User: Which surface of the target, a biotin/lipoyl attachment domain-containing protein from the Bacteroidota/Chlorobiota group, does this antibody Fv cover?

Target: MKKEKAESEESLYTGLVIDNIEYQTLITKKYSNRKAYTALNPRLLTAFIPGTMTDVFVVAGQEVKAGECLAILEAMKMLNEIKSPFDTKVKEVNVQKGDRVTKNHVLIELE

Starting binder: VH: QVQLQESGPGLVKPSQTLSLTCTVSGYIKTNGYLWNWIRQHPGKGLEWIGYINLAGITDYNPSLKSRVTISRDTSKNQFSLKLSSVTAADTAVYYCARKGIYSFYWGQGTLVTVSS VL: DVVMTQSPLSLPVTLGQPASISCRSSQSFDDSDIELAFEWFQQRPGQSPRLLIYGISNRASGVPDRFSGSGSGTDFTLKISRVEAEDVGVYYCYQESVDTYTFGQGTKLEIK

Predicted complex (target, then binder):
Amino acid sequence: MKKEKAESEESLYTGLVIDNIEYQTLITKKYSNRKAYTALNPRLLTAFIPGTMTDVFVVAGQEVKAGECLAILEAMKMLNEIKSPFDTKVKEVNVQKGDRVTKNHVLIELE
Amino acid sequence: QVQLQESGPGLVKPSQTLSLTCTVSGYIKTNGYLWNWIRQHPGKGLEWIGYINLAGITDYNPSLKSRVTISRDTSKNQFSLKLSSVTAADTAVYYCARKGIYSFYWGQGTLVTVSS
Amino acid sequence: DVVMTQSPLSLPVTLGQPASISCRSSQSFDDSDIELAFEWFQQRPGQSPRLLIYGISNRASGVPDRFSGSGSGTDFTLKISRVEAEDVGVYYCYQESVDTYTFGQGTKLEIK
Repeated sequence: MKKEKAESEESLYTGLVIDNIEYQTLITKKYSNRKAYTALNPRLLTAFIPGTMTDVFVVAGQEVKAGECLAILEAMKMLNEIKSPFDTKVKEVNVQKGDRVTKNHVLIELE
Repeated sequence: QVQLQESGPGLVKPSQTLSLTCTVSGYIKTNGYLWNWIRQHPGKGLEWIGYINLAGITDYNPSLKSRVTISRDTSKNQFSLKLSSVTAADTAVYYCARKGIYSFYWGQGTLVTVSS
Repeated sequence: DVVMTQSPLSLPVTLGQPASISCRSSQSFDDSDIELAFEWFQQRPGQSPRLLIYGISNRASGVPDRFSGSGSGTDFTLKISRVEAEDVGVYYCYQESVDTYTFGQGTKLEIK
């Protein structure tokens, strides 16, 4: 039912650009008006907003590069890319396509 | 099968800090879960207090946020609740719980009474 | 913010008969810009709650198929197709949004 919001689509579509900190900061300010976020472990990629995993592209043990999209989280009818902040190996994948996740679930762990 | 067990004092005086620990055993992996505290007031039902995740990120019930701290000790498979400046209104059974995508496991609960 | 209202609060049922518990939210899940999650819990006498239904309609592991959940918008329902003695207890609905995690007030199911 809801129309796509043109003014914010591109920024929200890029999802996690470098690490989880930027993604978490943006959404925390928008929805909770909270100053509750803390320094994040960049090896733990979390859901900053509830949503549905529309795609998961990686498995445990897979080598990934900085900036590589590992999964897509659909939240508020926007597609959010979950990206690796550096060259590394995937340690654990805690989600699969179709999963509905709540805020702050750890989606993917990196080594 | 995961098991959660709450521990701490059952009696706390007004204005003191309520402090509880949840000890976690019998689970496969810790990743991907939210570690919750929830309480059940006499005659009123259930109230969510807050959670902590593997990264140390917390979220708290806005009505309690100024008084609540949830923390983890990963070396002991434990997470803790501190609720400061308690009153009789904080008397409840306190539960810890682990939330996954497909699961929500609760501890046994521990009664905490706030009384002079 | 989101208030979950259950009805009935007390539900006497004859063994073997169906039971239905309603939960109504103060905000529509269909019209919200916020993704919401919805669960049902069962608390048997003297026990901790346990998860029955997650994601509105999915049975948790170990939950008998006589339990089912449904709903959308503001209206959600838990049904028990044939009540058994072990089903006595209090049933809670629960919603999760970005900032709001609230329970319904509970429905006490009793065998009459």

Reply: It covers strands and loops from Glu92 to Glu109, plus patches around Leu44, Pro50 and Met76. Target residues have no prefix, while H: and L: mark the binder's heavy and light chains, each numbered sequentially. All structures and outcomes here are computed predictions, with nothing measured in an assay.

User: The starting design is the first incumbent, the best so far. Its H:Gly32 backbone hydrogen-bonds to His105, and H:Ile57 rests against Leu40. Does H:p.Gly32Gln + H:p.Ile57Gln improve affinity?

Reply: No, predicted affinity drops sharply, and no reliable pose emerges. Glutamine may crowd the glycine's site in CDR-H1, but either replacement could be responsible.

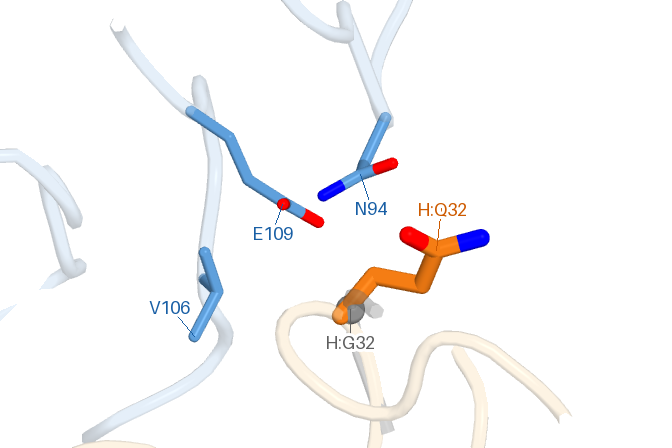
H:p.Gly32Gln overlaid on the incumbent's pose near Asn94, Val106 and Glu109, with old side chains gray, new ones orange and target residues blue. Only one of the repeated predictions is pictured each time, with dashes for its possible hydrogen bonds; a bond that most other predictions lack is treated as absent in the text.

User: In CDR-L3, L:Glu96 grazes Thr102 and L:Tyr101 grazes Lys103. Say what L:p.Glu96Asp + L:p.Tyr101Gly does to the interaction.

Reply: It greatly loosens the predicted interaction, leaving the pose uncertain. Such faint contacts don't explain this; perhaps the larger side chains support the loop.

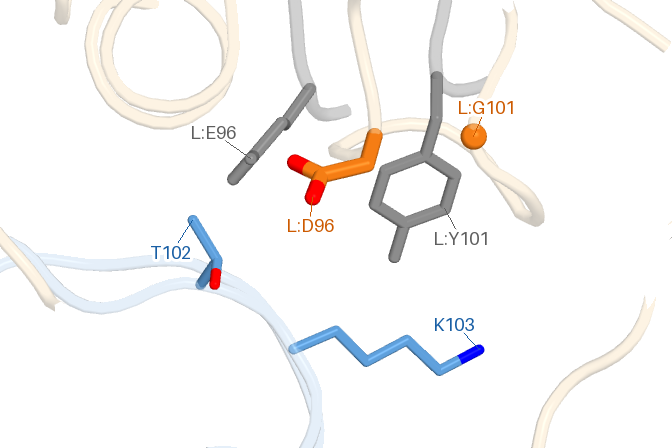
L:p.Glu96Asp + L:p.Tyr101Gly beside Thr102 and Lys103.

User: In CDR-L1, L:Asp33 lies against Met76, and the L:Leu36 backbone hydrogen-bonds to Arg100. Characterise the effect of L:p.Asp33Phe + L:p.Leu36Glu.

Reply: Neutral: predicted binding is about the same, so the incumbent stays. L:Phe33 meets both Pro50 and Met76, while L:Glu36 only brushes Arg100. The pose shifts, breaking heavy-chain polar links to Glu92, Gln96 and Glu109, which may offset the added nonpolar contact.

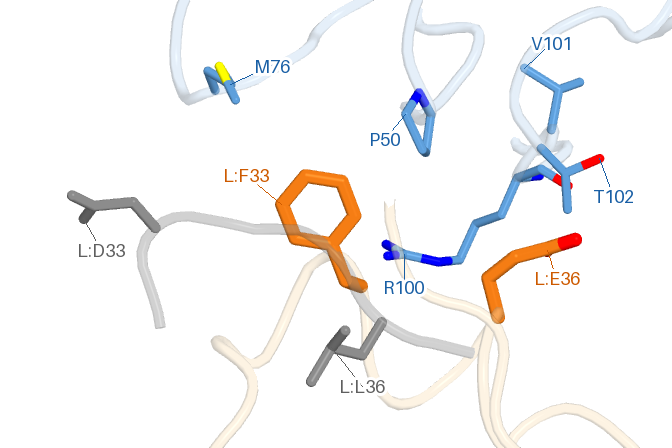
L:p.Asp33Phe + L:p.Leu36Glu near Pro50, Met76 and Arg100, with the old binder overlaid on the new pose.

User: In CDR-H1, H:Asn31 hydrogen-bonds to Asn94 and Glu109, and H:Leu34 contacts Asn104 and His105. Categorise H:p.Asn31Tyr + H:p.Leu34Ile.

Reply: Strongly affinity-reducing in the prediction, with no dependable pose. Tyrosine may be too bulky for this polar site, though isoleucine's branching could also matter.

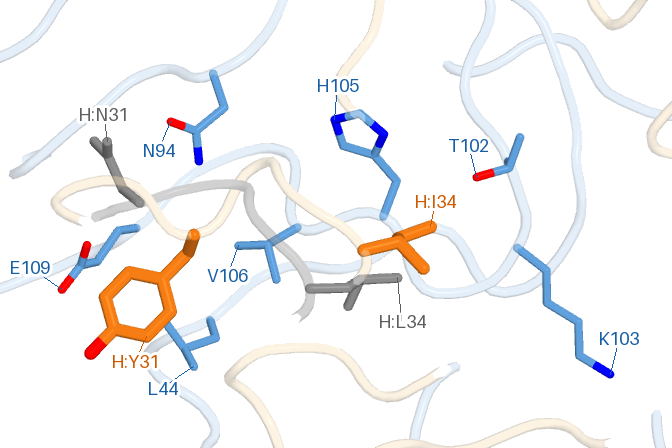
H:p.Asn31Tyr + H:p.Leu34Ile near Asn94, His105 and Glu109.

User: What happens to binding with H:p.Asn31Ser alone, replacing that same partner of Asn94 and Glu109?

Reply: It is predicted to go up, making this the incumbent. H:Ser31 keeps those hydrogen bonds and adds Glu92, while H:Ile101 gains contact with Val95. A small hydroxyl side chain probably fits more easily among these polar groups.

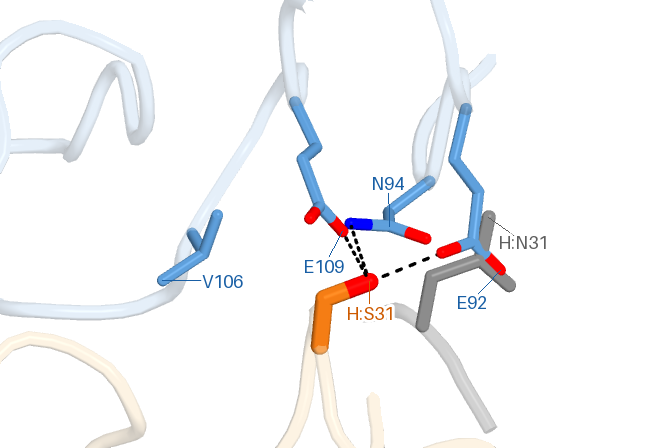
H:p.Asn31Ser among Glu92, Asn94 and Glu109.

User: H:Asn53, in CDR-H2, hydrogen-bonds to the Asn104 backbone. Does H:p.Asn53Val improve affinity this round?

Reply: No, predicted affinity drops, and the incumbent stands. Valine touches Asn104, but its side chain cannot hydrogen-bond. The pose shifts, and H:Leu34 and H:Tyr51 lose packing against that loop, suggesting that the asparagine helps seat it.

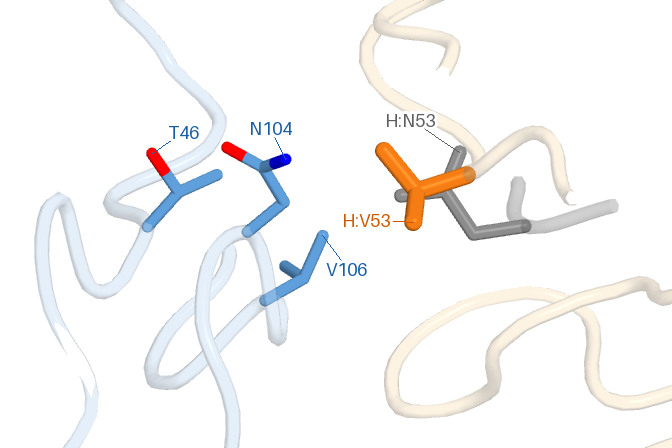
H:p.Asn53Val beside Thr46, Asn104 and Val106.

User: With H:Asn53 still bonded to Asn104 and L:Val98 resting on Pro50, say what H:p.Asn53His + L:p.Val98Tyr does.

Reply: The modelled interaction becomes much looser, with no trustworthy pose. Histidine may not reproduce asparagine's bonding geometry, or tyrosine may crowd Pro50; this round cannot separate them.

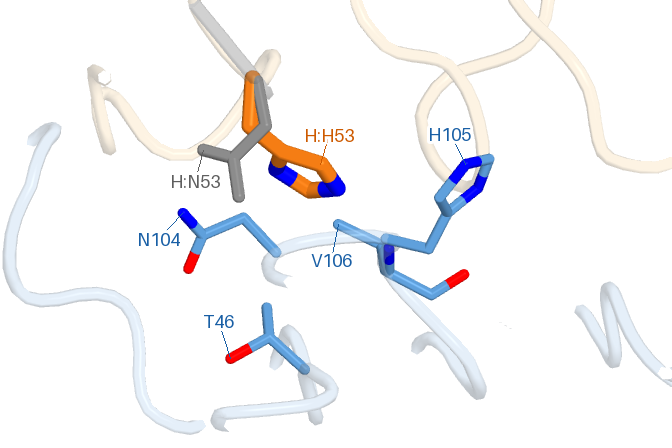
H:p.Asn53His overlaid on the incumbent's pose near Asn104 and His105.

User: H:Leu34 contacts Asn104 and His105. L:Glu35 lies along Pro50 and Gly51 and forms a salt bridge with Arg100. Characterise H:p.Leu34Phe + L:p.Glu35Pro.

Reply: Neutral: expected binding is essentially unaltered, and neither is kept. Both new residues retain the packing partners, but the pose shifts, and the salt bridge and L:Leu36's bond to Arg100 disappear. Packing may matter more than charge here, unless phenylalanine compensates.

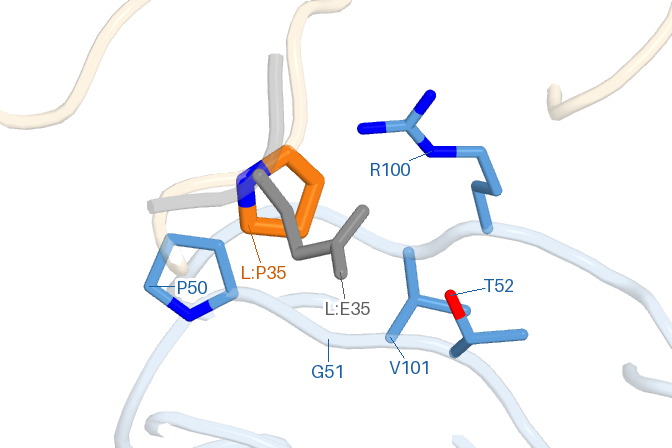
L:p.Glu35Pro near Pro50, Gly51 and Arg100.

User: H:Gly100, in CDR-H3, skims His105, and L:Ser32 hydrogen-bonds to Lys77. Categorise H:p.Gly100Arg + L:p.Ser32Pro.

Reply: Strongly affinity-reducing, by prediction. H:Arg100 merely brushes Asn94 and His105, and L:Pro32 touches Lys77 without the hydrogen bond. With small gains elsewhere, the contacts hardly explain so large a fall; removing glycine or adding proline may strain a loop.

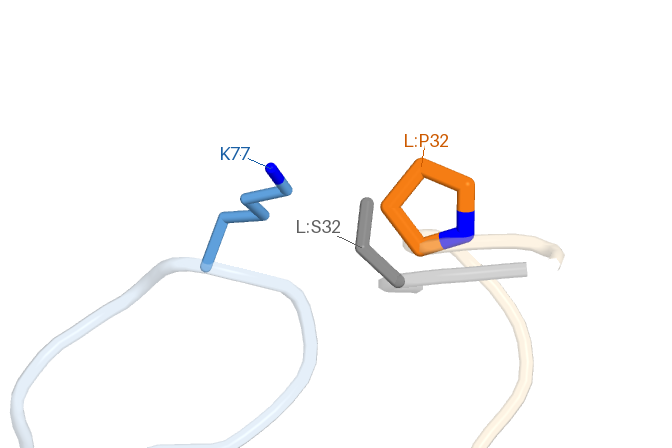
L:p.Ser32Pro beside Lys77.

User: H:Tyr102 hydrogen-bonds to Gln96 and Asp99, and L:Ser32 to Lys77. What happens to binding with H:p.Tyr102Arg + L:p.Ser32Gln?

Reply: It is predicted to stay put, so the incumbent remains. In a shifted pose, H:Arg102 forms a salt bridge with Asp99, plausibly making up for the lost hydrogen bonds. L:Gln32 has no lasting target contact, so losing the Lys77 bond probably doesn't explain the previous round by itself.

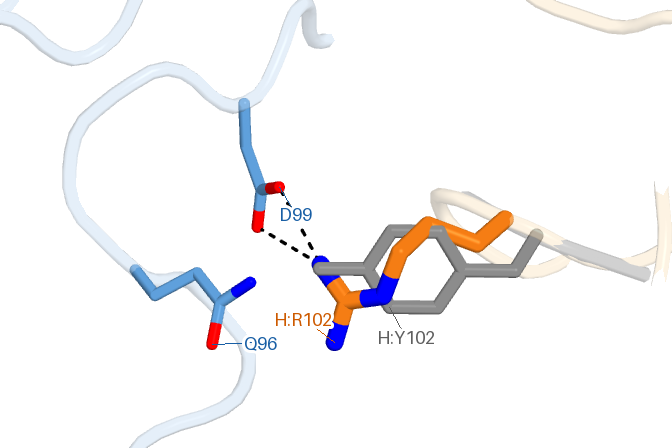
H:p.Tyr102Arg near Gln96 and Asp99.

User: H:Leu54, in CDR-H2, sits against Leu44. Does H:p.Leu54Ile improve affinity?

Reply: No, predicted affinity is steady, and leucine stays. Isoleucine also meets Leu44, presumably offering a similar nonpolar surface, while L:Glu35 slips off Pro50.

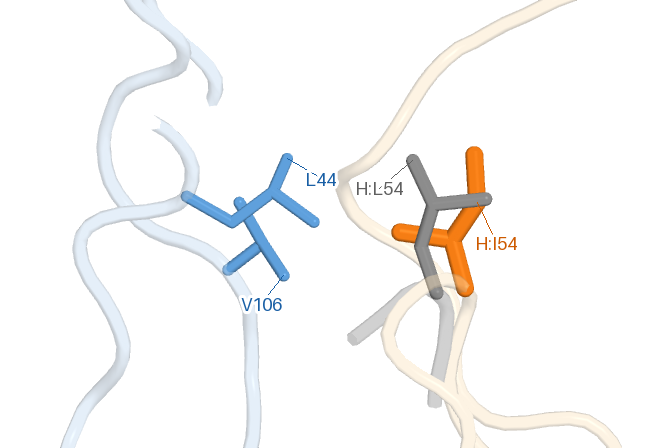
H:p.Leu54Ile beside Leu44 and Val106.

User: Nearby, H:Tyr51 hydrogen-bonds to the Lys103 backbone and to Asn104, which it also leans on. With H:Leu54 still against Leu44, say what H:p.Tyr51Gln + H:p.Leu54Tyr does.

Reply: It tightens the predicted interaction, and both replacements enter the incumbent. H:Gln51 keeps only the Lys103 backbone bond, and H:Tyr54 covers Leu44. The pose shifts: H:Thr30 and the H:Ser31 backbone engage Glu92 as H:Lys29 loses packing there, and H:Asp59 nestles against Lys103. This reseating may explain the gain, but neither replacement is isolated.

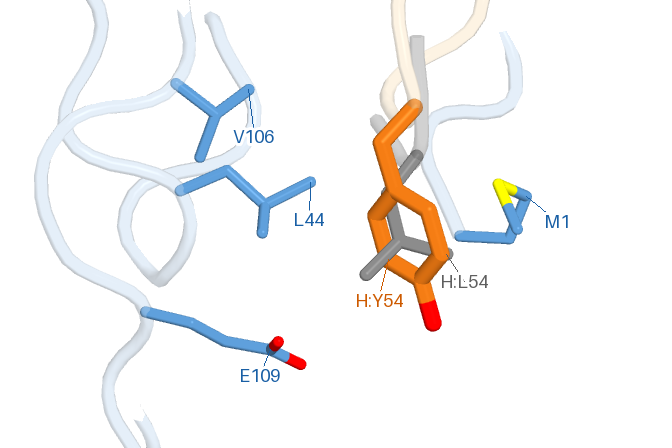
H:p.Leu54Tyr near Leu44, Val106 and Glu109.

User: H:Tyr54 now covers Leu44. Characterise the effect of H:p.Tyr54Phe.

Reply: Neutral: modelled binding barely changes, so tyrosine stays. Phenylalanine keeps the Leu44 contact, suggesting that the hydroxyl contributes little.

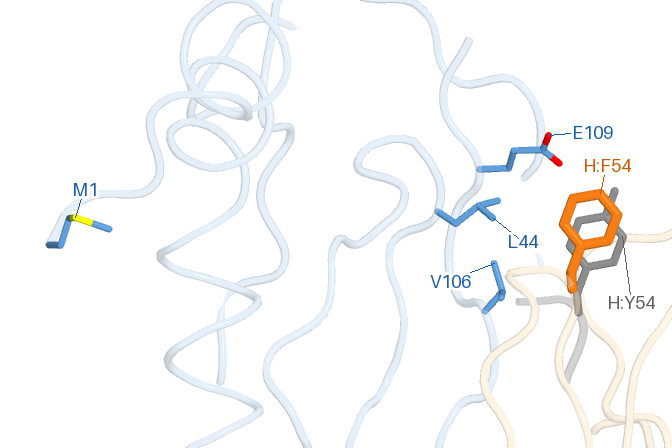
H:p.Tyr54Phe near Leu44, Val106 and Glu109.

User: H:Asp59 forms a salt bridge with Lys103 and hydrogen-bonds to Asn104, while H:Tyr54 lies on Leu44. Categorise H:p.Tyr54Arg + H:p.Asp59Gly.

Reply: Affinity-neutral in the prediction, leaving the incumbent in place. H:Arg54 still touches Leu44 and pairs with Glu109, though it approaches the like-charged Lys91. H:Gly59 makes no stable contact. One salt bridge may be standing in for another.

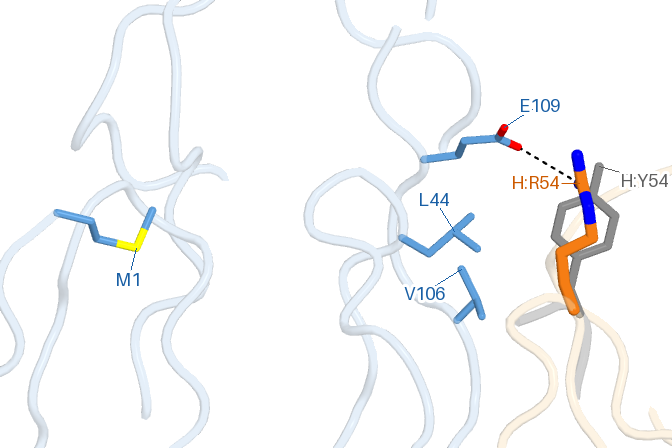
H:p.Tyr54Arg near Leu44, Val106 and Glu109.

User: H:Thr30 rests against Glu92, and L:Leu36 now only grazes Arg100. What happens to binding with H:p.Thr30Ser + L:p.Leu36Ala?

Reply: It is expected to go up, and this becomes the incumbent. H:Ser30 hydrogen-bonds to Glu92 and Asn94, L:Ala36 remains marginal to Arg100, and L:Glu35 regains Pro50. Shedding threonine's methyl may let the hydroxyl orient better, though alanine could contribute too.

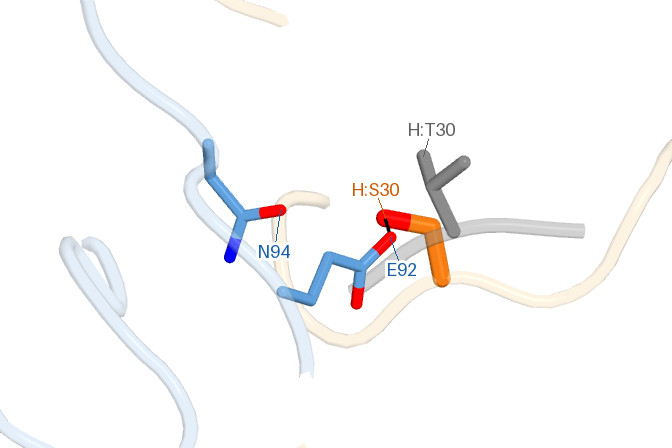
H:p.Thr30Ser beside Glu92 and Asn94.

User: L:Tyr101 lightly touches Thr102 and Lys103. Does L:p.Tyr101Trp improve affinity?

Reply: No, predicted affinity is steady, and tyrosine is retained. Tryptophan settles against Lys103, H:Lys99 hydrogen-bonds to Thr102, and the L:Val98 backbone bonds to Lys103. These additions bring no clear benefit; perhaps either aromatic ring supports the loop adequately.

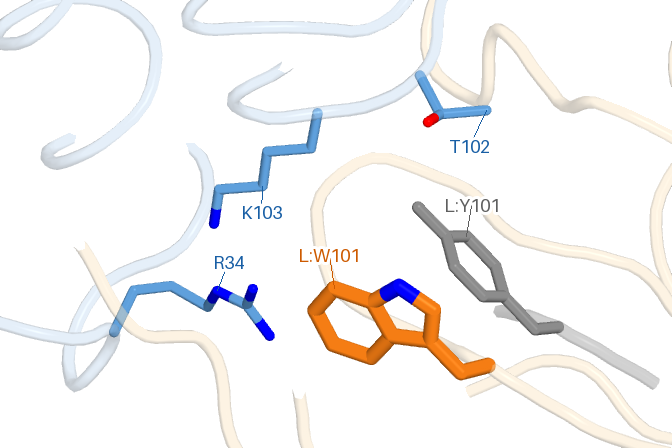
L:p.Tyr101Trp near Arg34, Thr102 and Lys103.

User: Which design is best overall?

Reply: The one carrying H:p.Thr30Ser + H:p.Asn31Ser + H:p.Tyr51Gln + H:p.Leu54Tyr + L:p.Leu36Ala. Its predicted binding is far better than the starting design's, with a confidently modelled interface.

Final binder: VH: QVQLQESGPGLVKPSQTLSLTCTVSGYIKSSGYLWNWIRQHPGKGLEWIGQINYAGITDYNPSLKSRVTISRDTSKNQFSLKLSSVTAADTAVYYCARKGIYSFYWGQGTLVTVSS VL: DVVMTQSPLSLPVTLGQPASISCRSSQSFDDSDIEAAFEWFQQRPGQSPRLLIYGISNRASGVPDRFSGSGSGTDFTLKISRVEAEDVGVYYCYQESVDTYTFGQGTKLEIK

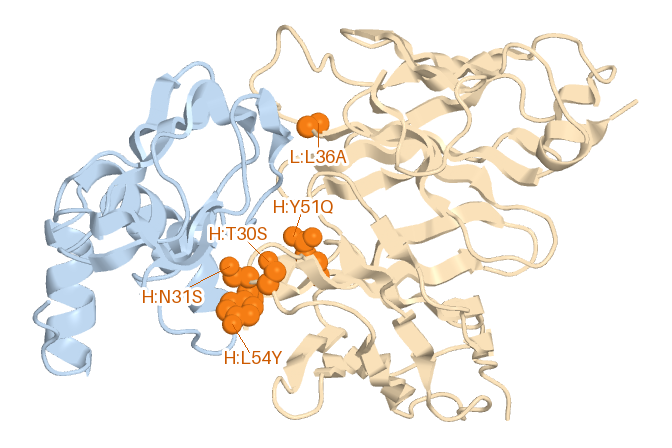
The whole final complex, with the target pale blue, the binder pale orange and side chains that differ from the start as orange spheres.

User: What does this target want from a binder?

Reply: The predictions favour small hydroxyl side chains at H:30 and H:31, facing Glu92, Asn94 and Glu109, with the clearest evidence for H:Ser31. They also favour hydrogen bonds to the backbone of the Lys103–Asn104 loop, from H:Gln51 and especially H:Asn53.

Leu44 takes a side chain with ample nonpolar surface at H:54, and several shapes serve. Asp99 accepts a hydrogen-bonding or positive partner at H:102. H:Leu34 and H:Ile101 provide nonpolar contact with His105, L:Glu35 and L:Val98 cover Pro50, and H:Asp59 and L:Asp99 complement Lys103.

The predictions argue against valine at H:53. More tentatively, because these were paired replacements, they discourage bulk at H:31, H:53 or L:98, replacing H:Gly32 or H:Gly100, proline at L:32, and trimming L:Glu96 and L:Tyr101 together. Extra contacts alone do not reliably improve predicted binding.